Designing a minibinder against an archaeal PadR-domain protein

Our target is the transcription regulator PadR N-terminal domain-containing protein from Candidatus Bathyarchaeota archaeon.

Target sequence: MASVGAAGNSGVSKMKREFIERIVTSFLDVIVMAHFRDKSFSGYDVLTFVQKQHGLLLSPGTVYSRLYSMEREGLIKLVARRGKKRVYRLTDLGRLMVDVATSMDEIKAFIIKIFEQ

Starting binder: FSKELIKAIKKKAKKTPPEDQDIAVFEVAQEFGVSSDEFDEIFQETAGDPDFLEEVIEFFEEKQ

Backbone model:
Amino acid sequence: MASVGAAGNSGVSKMKREFIERIVTSFLDVIVMAHFRDKSFSGYDVLTFVQKQHGLLLSPGTVYSRLYSMEREGLIKLVARRGKKRVYRLTDLGRLMVDVATSMDEIKAFIIKIFEQ
Amino acid sequence: FSKELIKAIKKKAKKTPPEDQDIAVFEVAQEFGVSSDEFDEIFQETAGDPDFLEEVIEFFEEKQ
Repeated sequence: MASVGAAGNSGVSKMKREFIERIVTSFLDVIVMAHFRDKSFSGYDVLTFVQKQHGLLLSPGTVYSRLYSMEREGLIKLVARRGKKRVYRLTDLGRLMVDVATSMDEIKAFIIKIFEQ
Repeated sequence: FSKELIKAIKKKAKKTPPEDQDIAVFEVAQEFGVSSDEFDEIFQETAGDPDFLEEVIEFFEEKQ
């Protein structure tokens, strides 16, 4: 929504949604790899998963661009194409990365510390 | 449903800033039951293009 910055009728709800969206976007790599760890997926699958899980309509441009970046970084690999549609799976590196990230209690402690004190 | 879909896309996009038009198209496509294959086909290479909206409309016009 391209509103002026003043809080309106639903201003608090909008602020909360924007903050949640920032968190989801920042962790999108991990979110994708965790959910799709052992299965094939496309950009559409990511968009609909985030919508179901978090109630967020992410930009398709953001999602598809992030998947291209993850492929360049070696975290996911192309396993099929149908026309222009690309279907991905995690690489061994991607699985290792997400397993490390999701096993770190330090991340939880860090987040809690930011909002406490 | 191609004519109705295109009309809905044009109507929604007219009231949507350019930077949010891909979200608007995603939302309309869901309402009309556009398949995951069709969605991925059009968005995989057009998301972020300055002519995104025109490309989407042409895609659905060609499918009859």

Every structure here is a computed model, and every binding outcome is a prediction from those models, not a measurement.

1. We begin with Q30N/E45A, compared with the reference, our best design so far, which for now is the starting binder. Binder Q30 hydrogen-bonds to target Q51, and binder E45 rests against target K84. Set against the reference, this variant is predicted to be a weaker binder. A45 still meets K84, but N30 loses Q51 and only grazes target Y44, perhaps because the shorter amide cannot reach its old partner.

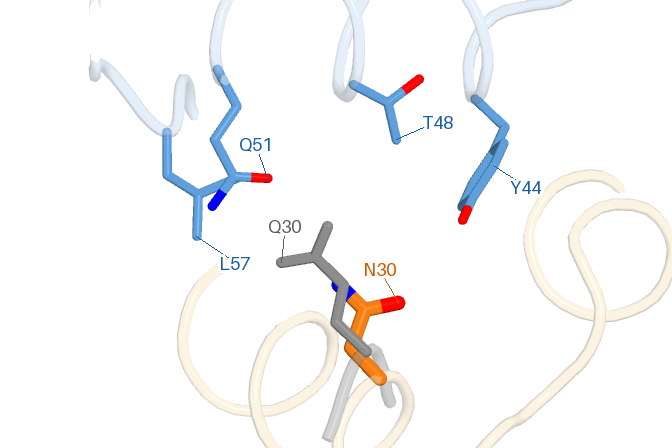
Q30N with target Y44, T48, Q51 and L57, the old side chain in gray, the new one in orange and target residues in blue. Here and below, any dashes link polar atoms that lie close in one sampled model; some don't hold up in repeat predictions, and the text doesn't count them.

2. Next is E41D/Q44D. Binder E41 lies against target G83 and K84, while binder Q44 touches target Y64, K84 and R86 and hydrogen-bonds to Y68 and the R86 backbone. Following these substitutions, predicted binding is reduced. D44 keeps most of those contacts; D41 bonds to the target backbone at K84 and K85 but loses its packing. Shorter side chains may fit this surface less snugly.

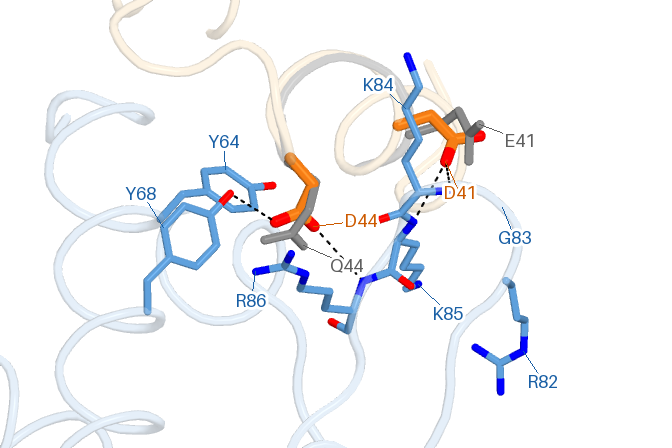
E41D/Q44D with target Y64, Y68 and R82 through R86.

3. In E27K/Q44E, we change binder E27, which leans on target L57, and again Q44, the partner of target Y68 and R86. We'd expect binding to be weaker than the reference's. K27 still touches L57. E44 gains a salt bridge to R86 but loses the bond to its backbone, and binder E41 loses its bond to the target K84 backbone. The charge pair may not repay those losses.

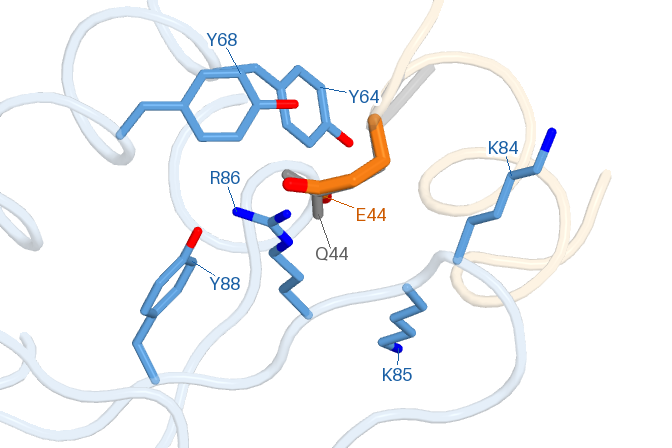
Q44E with target Y64, Y68, K84 and R86.

4. Now take S36G/D49E. Binder S36, in helix 3, sits against target Y44, and binder D49 is a loop residue with no lasting target contact. Applied to this binder, the pair is predicted to be beneficial. G36 only brushes Y44, E49 stays out of the interface, and binder A47 now reaches target P60. A small shift in seating could help, but the contacts don't settle the cause. Both substitutions carry forward into the new reference.

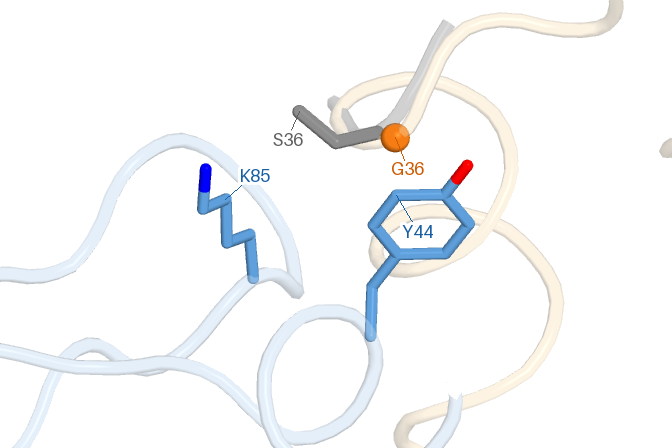
S36G with target Y44 and K85.

5. To that we add F39I/E45Q. Binder F39 contacts target Y44, L47 and P60, and binder E45 now forms salt bridges with target R81 and K84. The modelled interface afterwards is plausibly more stable. I39 touches only Y44, Q45 rests on K84 without the salt bridges, and binder F26 gains contact with Y44. A smaller neighbour may let the F26 ring settle better, though we can't credit either substitution alone. This design becomes the reference.

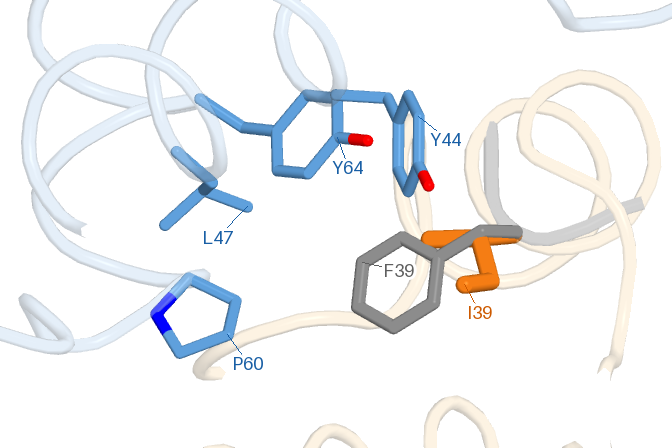
F39I with target Y44, L47, P60 and Y64.

6. I23V/Q44N shortens two binder residues: I23, against target L57 and S59, and Q44, bonded to target Y68 and the R86 backbone. Beside the reference, this variant is a far weaker binder by prediction. V23 keeps its contacts, but N44 loses both bonds and turns to the target K84 backbone, which binder E41 gives up. Glutamine's reach seems to matter here.

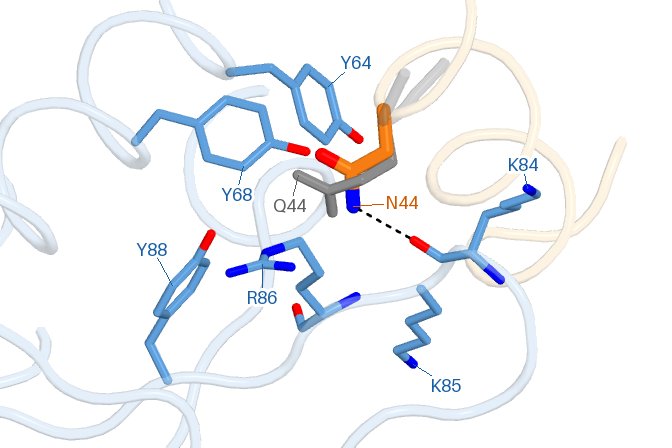
Q44N with target Y64, Y68, K84 and R86.

7. Consider F43H/A47M. Binder F43 lies across target P60 and Y64, and binder A47 also touches P60. Following the change, computed binding is greatly reduced. H43 keeps the same partners, while M47 moves to target Y64, S65 and Y68. A more polar ring may suit this hydrophobic patch poorly, or the bulky methionine may unseat the neighbouring helix.

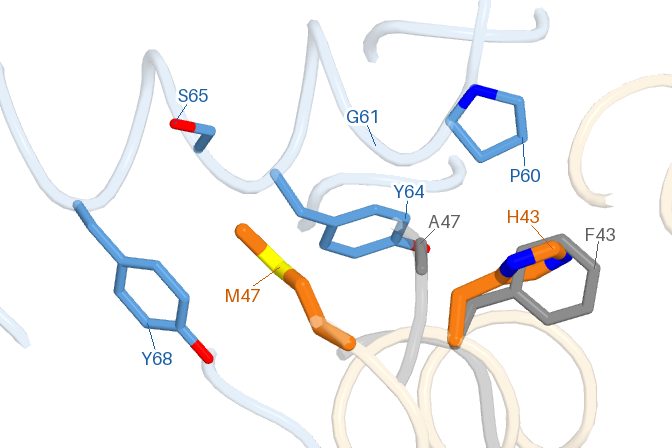
F43H/A47M with target P60, G61, Y64, S65 and Y68.

8. F26L/Q44L replaces binder F26, nestled among target Y44, L47, L57 and P60, and binder Q44, with its bonds to target Y68 and R86. We'd expect much weaker binding than the reference's. L26 no longer reaches Y44, the L44 side chain cannot hydrogen-bond, and binder D40 loses its salt bridge to target K85. Both lost packing and lost polar contacts probably contribute.

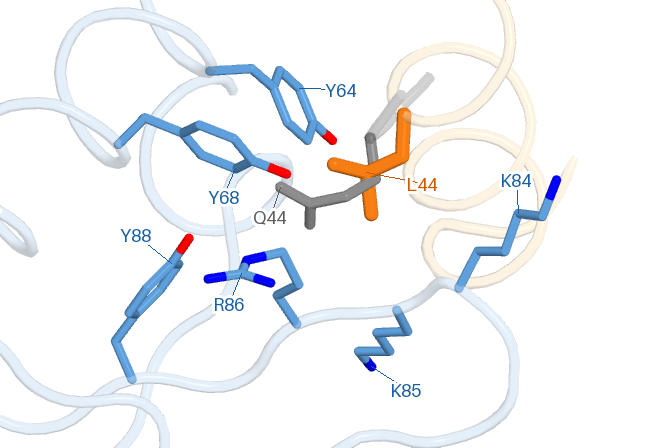
Q44L with target Y64, Y68, K85 and R86.

9. F26Y/G36M enlarges binder F26, in its hydrophobic patch, and binder G36, which skims target Y44. The pair is predicted to be strongly detrimental. The model finds no reliable placement for the binder, so we have no new contacts to read. A buried hydroxyl or crowding near Y44 could be responsible.

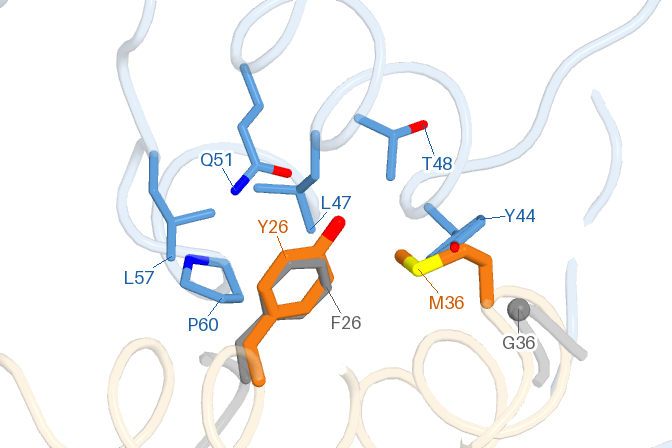
F26Y/G36M laid onto the reference's pose, with target Y44, L47, L57 and P60.

10. We turn to D22E/F43V. Binder D22 touches target P60 and hydrogen-bonds to S59 and the G61 backbone; binder F43 covers target P60 and Y64. The predicted interface is plausibly far less stable, and its geometry is uncertain. Aspartate is well suited to accepting backbone hydrogen bonds at the start of a helix, as here, so glutamate may overshoot. Valine, meanwhile, offers much less surface than a ring.

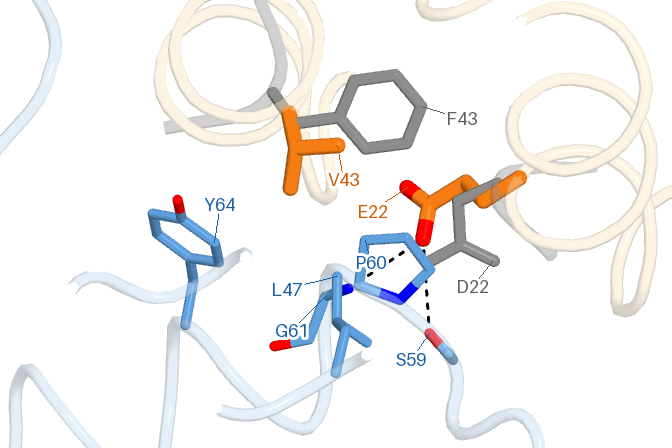
D22E/F43V with target L47, S59, P60, G61 and Y64.

11. D22W/F26N changes binder D22, bonded to target S59 and G61, and binder F26, against target Y44, L47, L57 and P60. Compared with the reference, this is a much weaker binder in the model. W22 spreads over L47 and L57 through P60 without the old hydrogen bonds, N26 contacts only Y44, and binder Q30 leaves target Q51. Apparently the polar and aromatic roles cannot simply trade places.

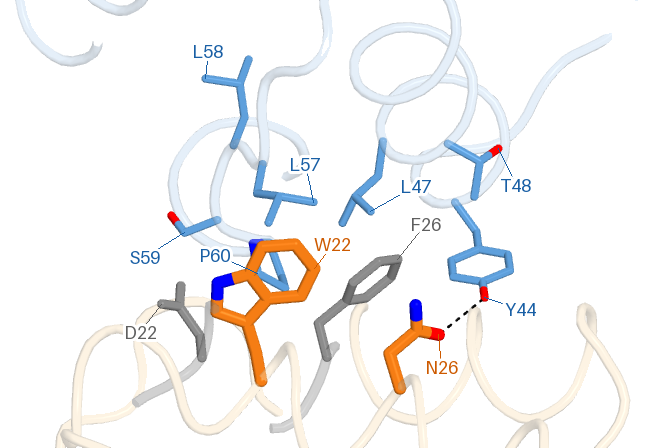
D22W/F26N with target Y44, L47 and L57 through P60.

12. In D37L/F43V, the original binder residues are D37, salt-bridged to target R82 and K85, and F43, on target P60 and Y64. Following these substitutions, predicted binding falls sharply, and no dependable complex emerges. Leucine cannot pair with those positive charges, which probably compounds the loss of the ring.

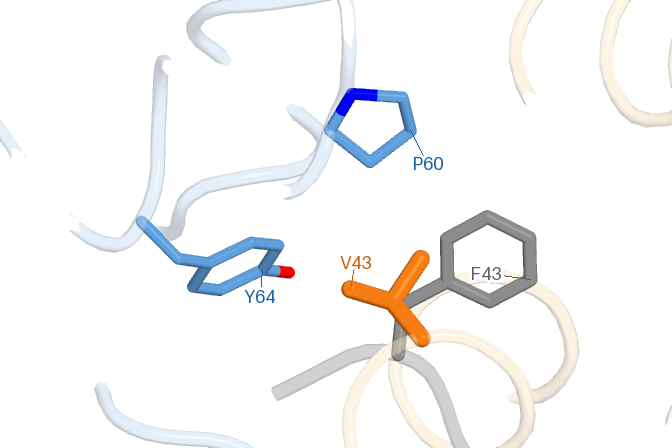
F43V with target P60 and Y64.

13. Next comes D40S/G48A. Binder D40 hydrogen-bonds to target S42, Y64 and the Y44 backbone and forms a salt bridge with K85; binder G48 just grazes target G61. We'd expect binding to be far weaker than the reference's. The new contacts are unresolved, but serine lacks the charge and probably the reach to sustain that network. An effect of alanine on the loop is also possible.

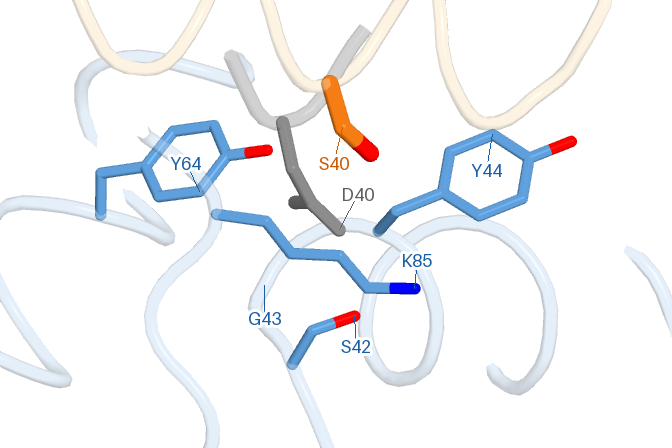
D40S with target S42, G43, Y44, Y64 and K85.

14. D22L/Q44E alters the binder's partner for target S59 and G61 and its partner for target Y68 and R86. Applied here, it is predicted to be highly detrimental, with no trustworthy binding arrangement. Leucine cannot supply aspartate's hydrogen bonds, and E44 may disturb the backbone contacts as it seems to in design 3.

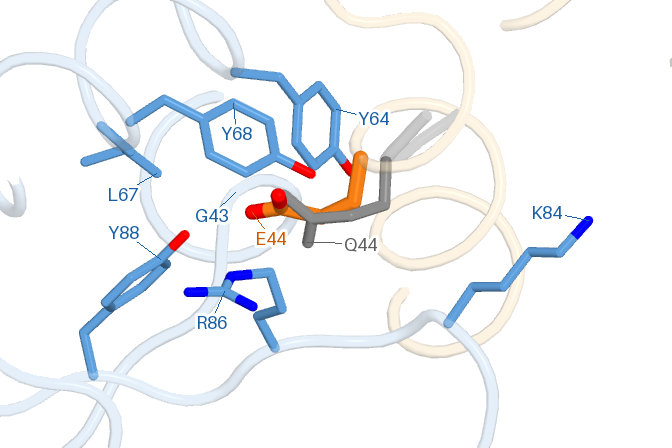
Q44E laid onto the reference's pose, with target Y64, Y68, K84 and R86.

15. With Q45A/A47K, we replace binder Q45, against target K84, and binder A47, against target P60. The resulting modelled interface is plausibly less stable. A45 keeps K84, but K47 finds no steady partner. Losing the small nonpolar contact with P60 is a likely cost.

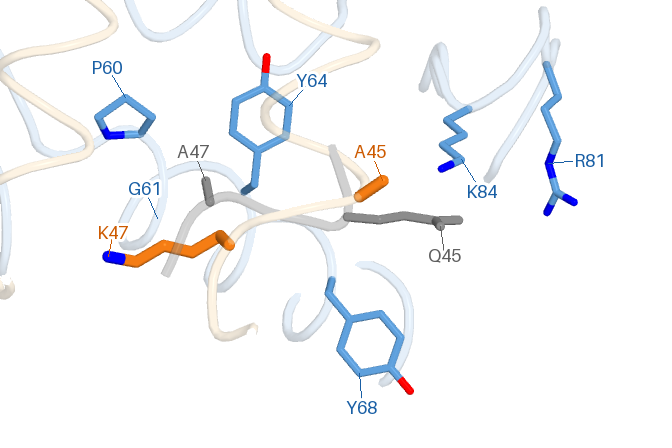
Q45A/A47K with target P60, Y64, R81 and K84.

16. D40E/A47S lengthens binder D40, which links target S42, Y44, Y64 and K85, and adds a hydroxyl to binder A47, beside target P60. Set against the reference, the variant is a far weaker predicted binder. E40 keeps the hydrogen bonds but loses the salt bridge, S47 leaves P60, and binder E41 and Q44 lose their bonds to the target backbone. The extra length may push helix 3 out of register.

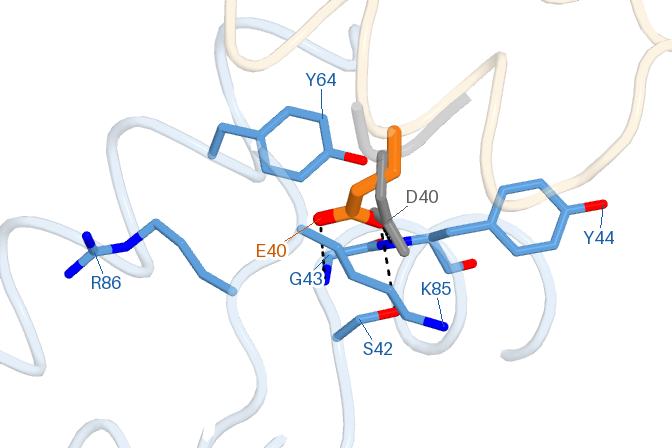
D40E with target S42, G43, Y44, Y64 and K85.

17. D22T/D40W replaces two binder aspartates, one bonded to target S59 and G61, the other to target S42, Y44 and Y64. Following this change, computed binding is greatly reduced, and the binder cannot be placed with confidence. Tryptophan is probably too large for the polar site around D40, and neither replacement keeps the negative charge.

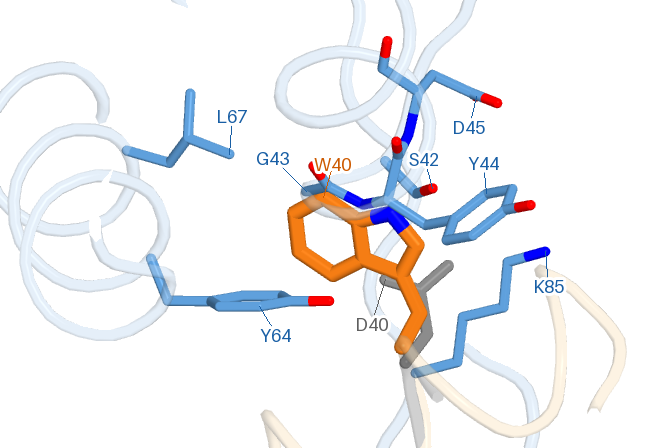
D40W laid onto the reference's pose, with target S42, Y44, Y64 and K85.

18. Q30L/F43V changes binder Q30, bonded to target Q51, and binder F43, on target P60 and Y64. We'd expect binding far below the reference's. The model gives no clear docking, though leucine's side chain cannot keep the Q51 bond. Every design containing F43V fares this way, which points to the ring, although that substitution never appears alone.

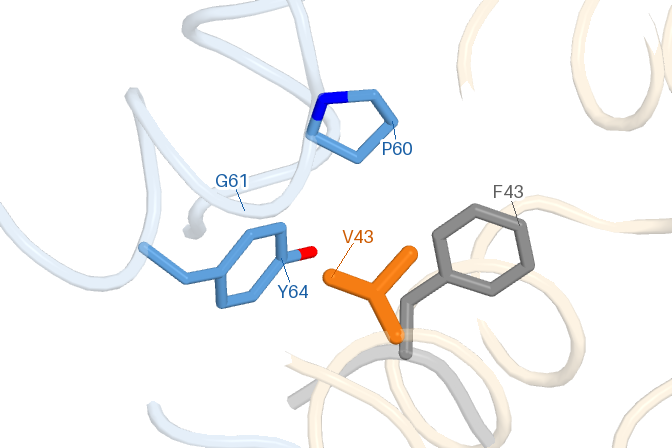
F43V with target P60, G61 and Y64.

The best overall is design 5, which carries S36G/F39I/E45Q/D49E. It is predicted to bind far better than the starting binder, with a confidently modelled interface.

Final binder: FSKELIKAIKKKAKKTPPEDQDIAVFEVAQEFGVSGDEIDEIFQQTAGEPDFLEEVIEFFEEKQ

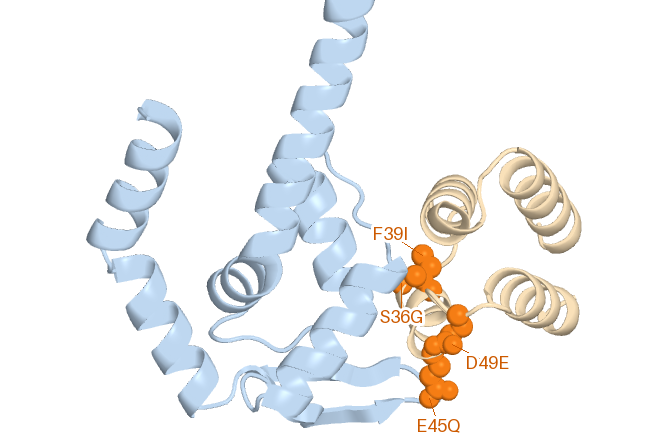
The whole final complex, with the target in pale blue, the binder in pale orange and side chains that differ from the start as orange spheres.

So what does this target want? Because the substitutions come in pairs, each preference is an inference. The predictions favor phenylalanine at binder positions 26 and 43, the first against target Y44, L47, L57 and P60, the second against P60 and Y64. They favor aspartate at binder 22 and 40, each bonding to the start of a target helix, and glutamine at binder 44, reaching target Y68 and the R86 backbone. Around this core, binder D37 and E41 engage the target's basic stretch from R82 to K85, and binder Q30 reaches target Q51.

The favored binder also has glycine at 36, isoleucine at 39, glutamine at 45 and a small alanine at 47 beside target P60. The predictions argue against shrinking the two rings or making them polar, lengthening or neutralizing the anchoring aspartates, and trading Q44 for a shorter, acidic or nonpolar side chain.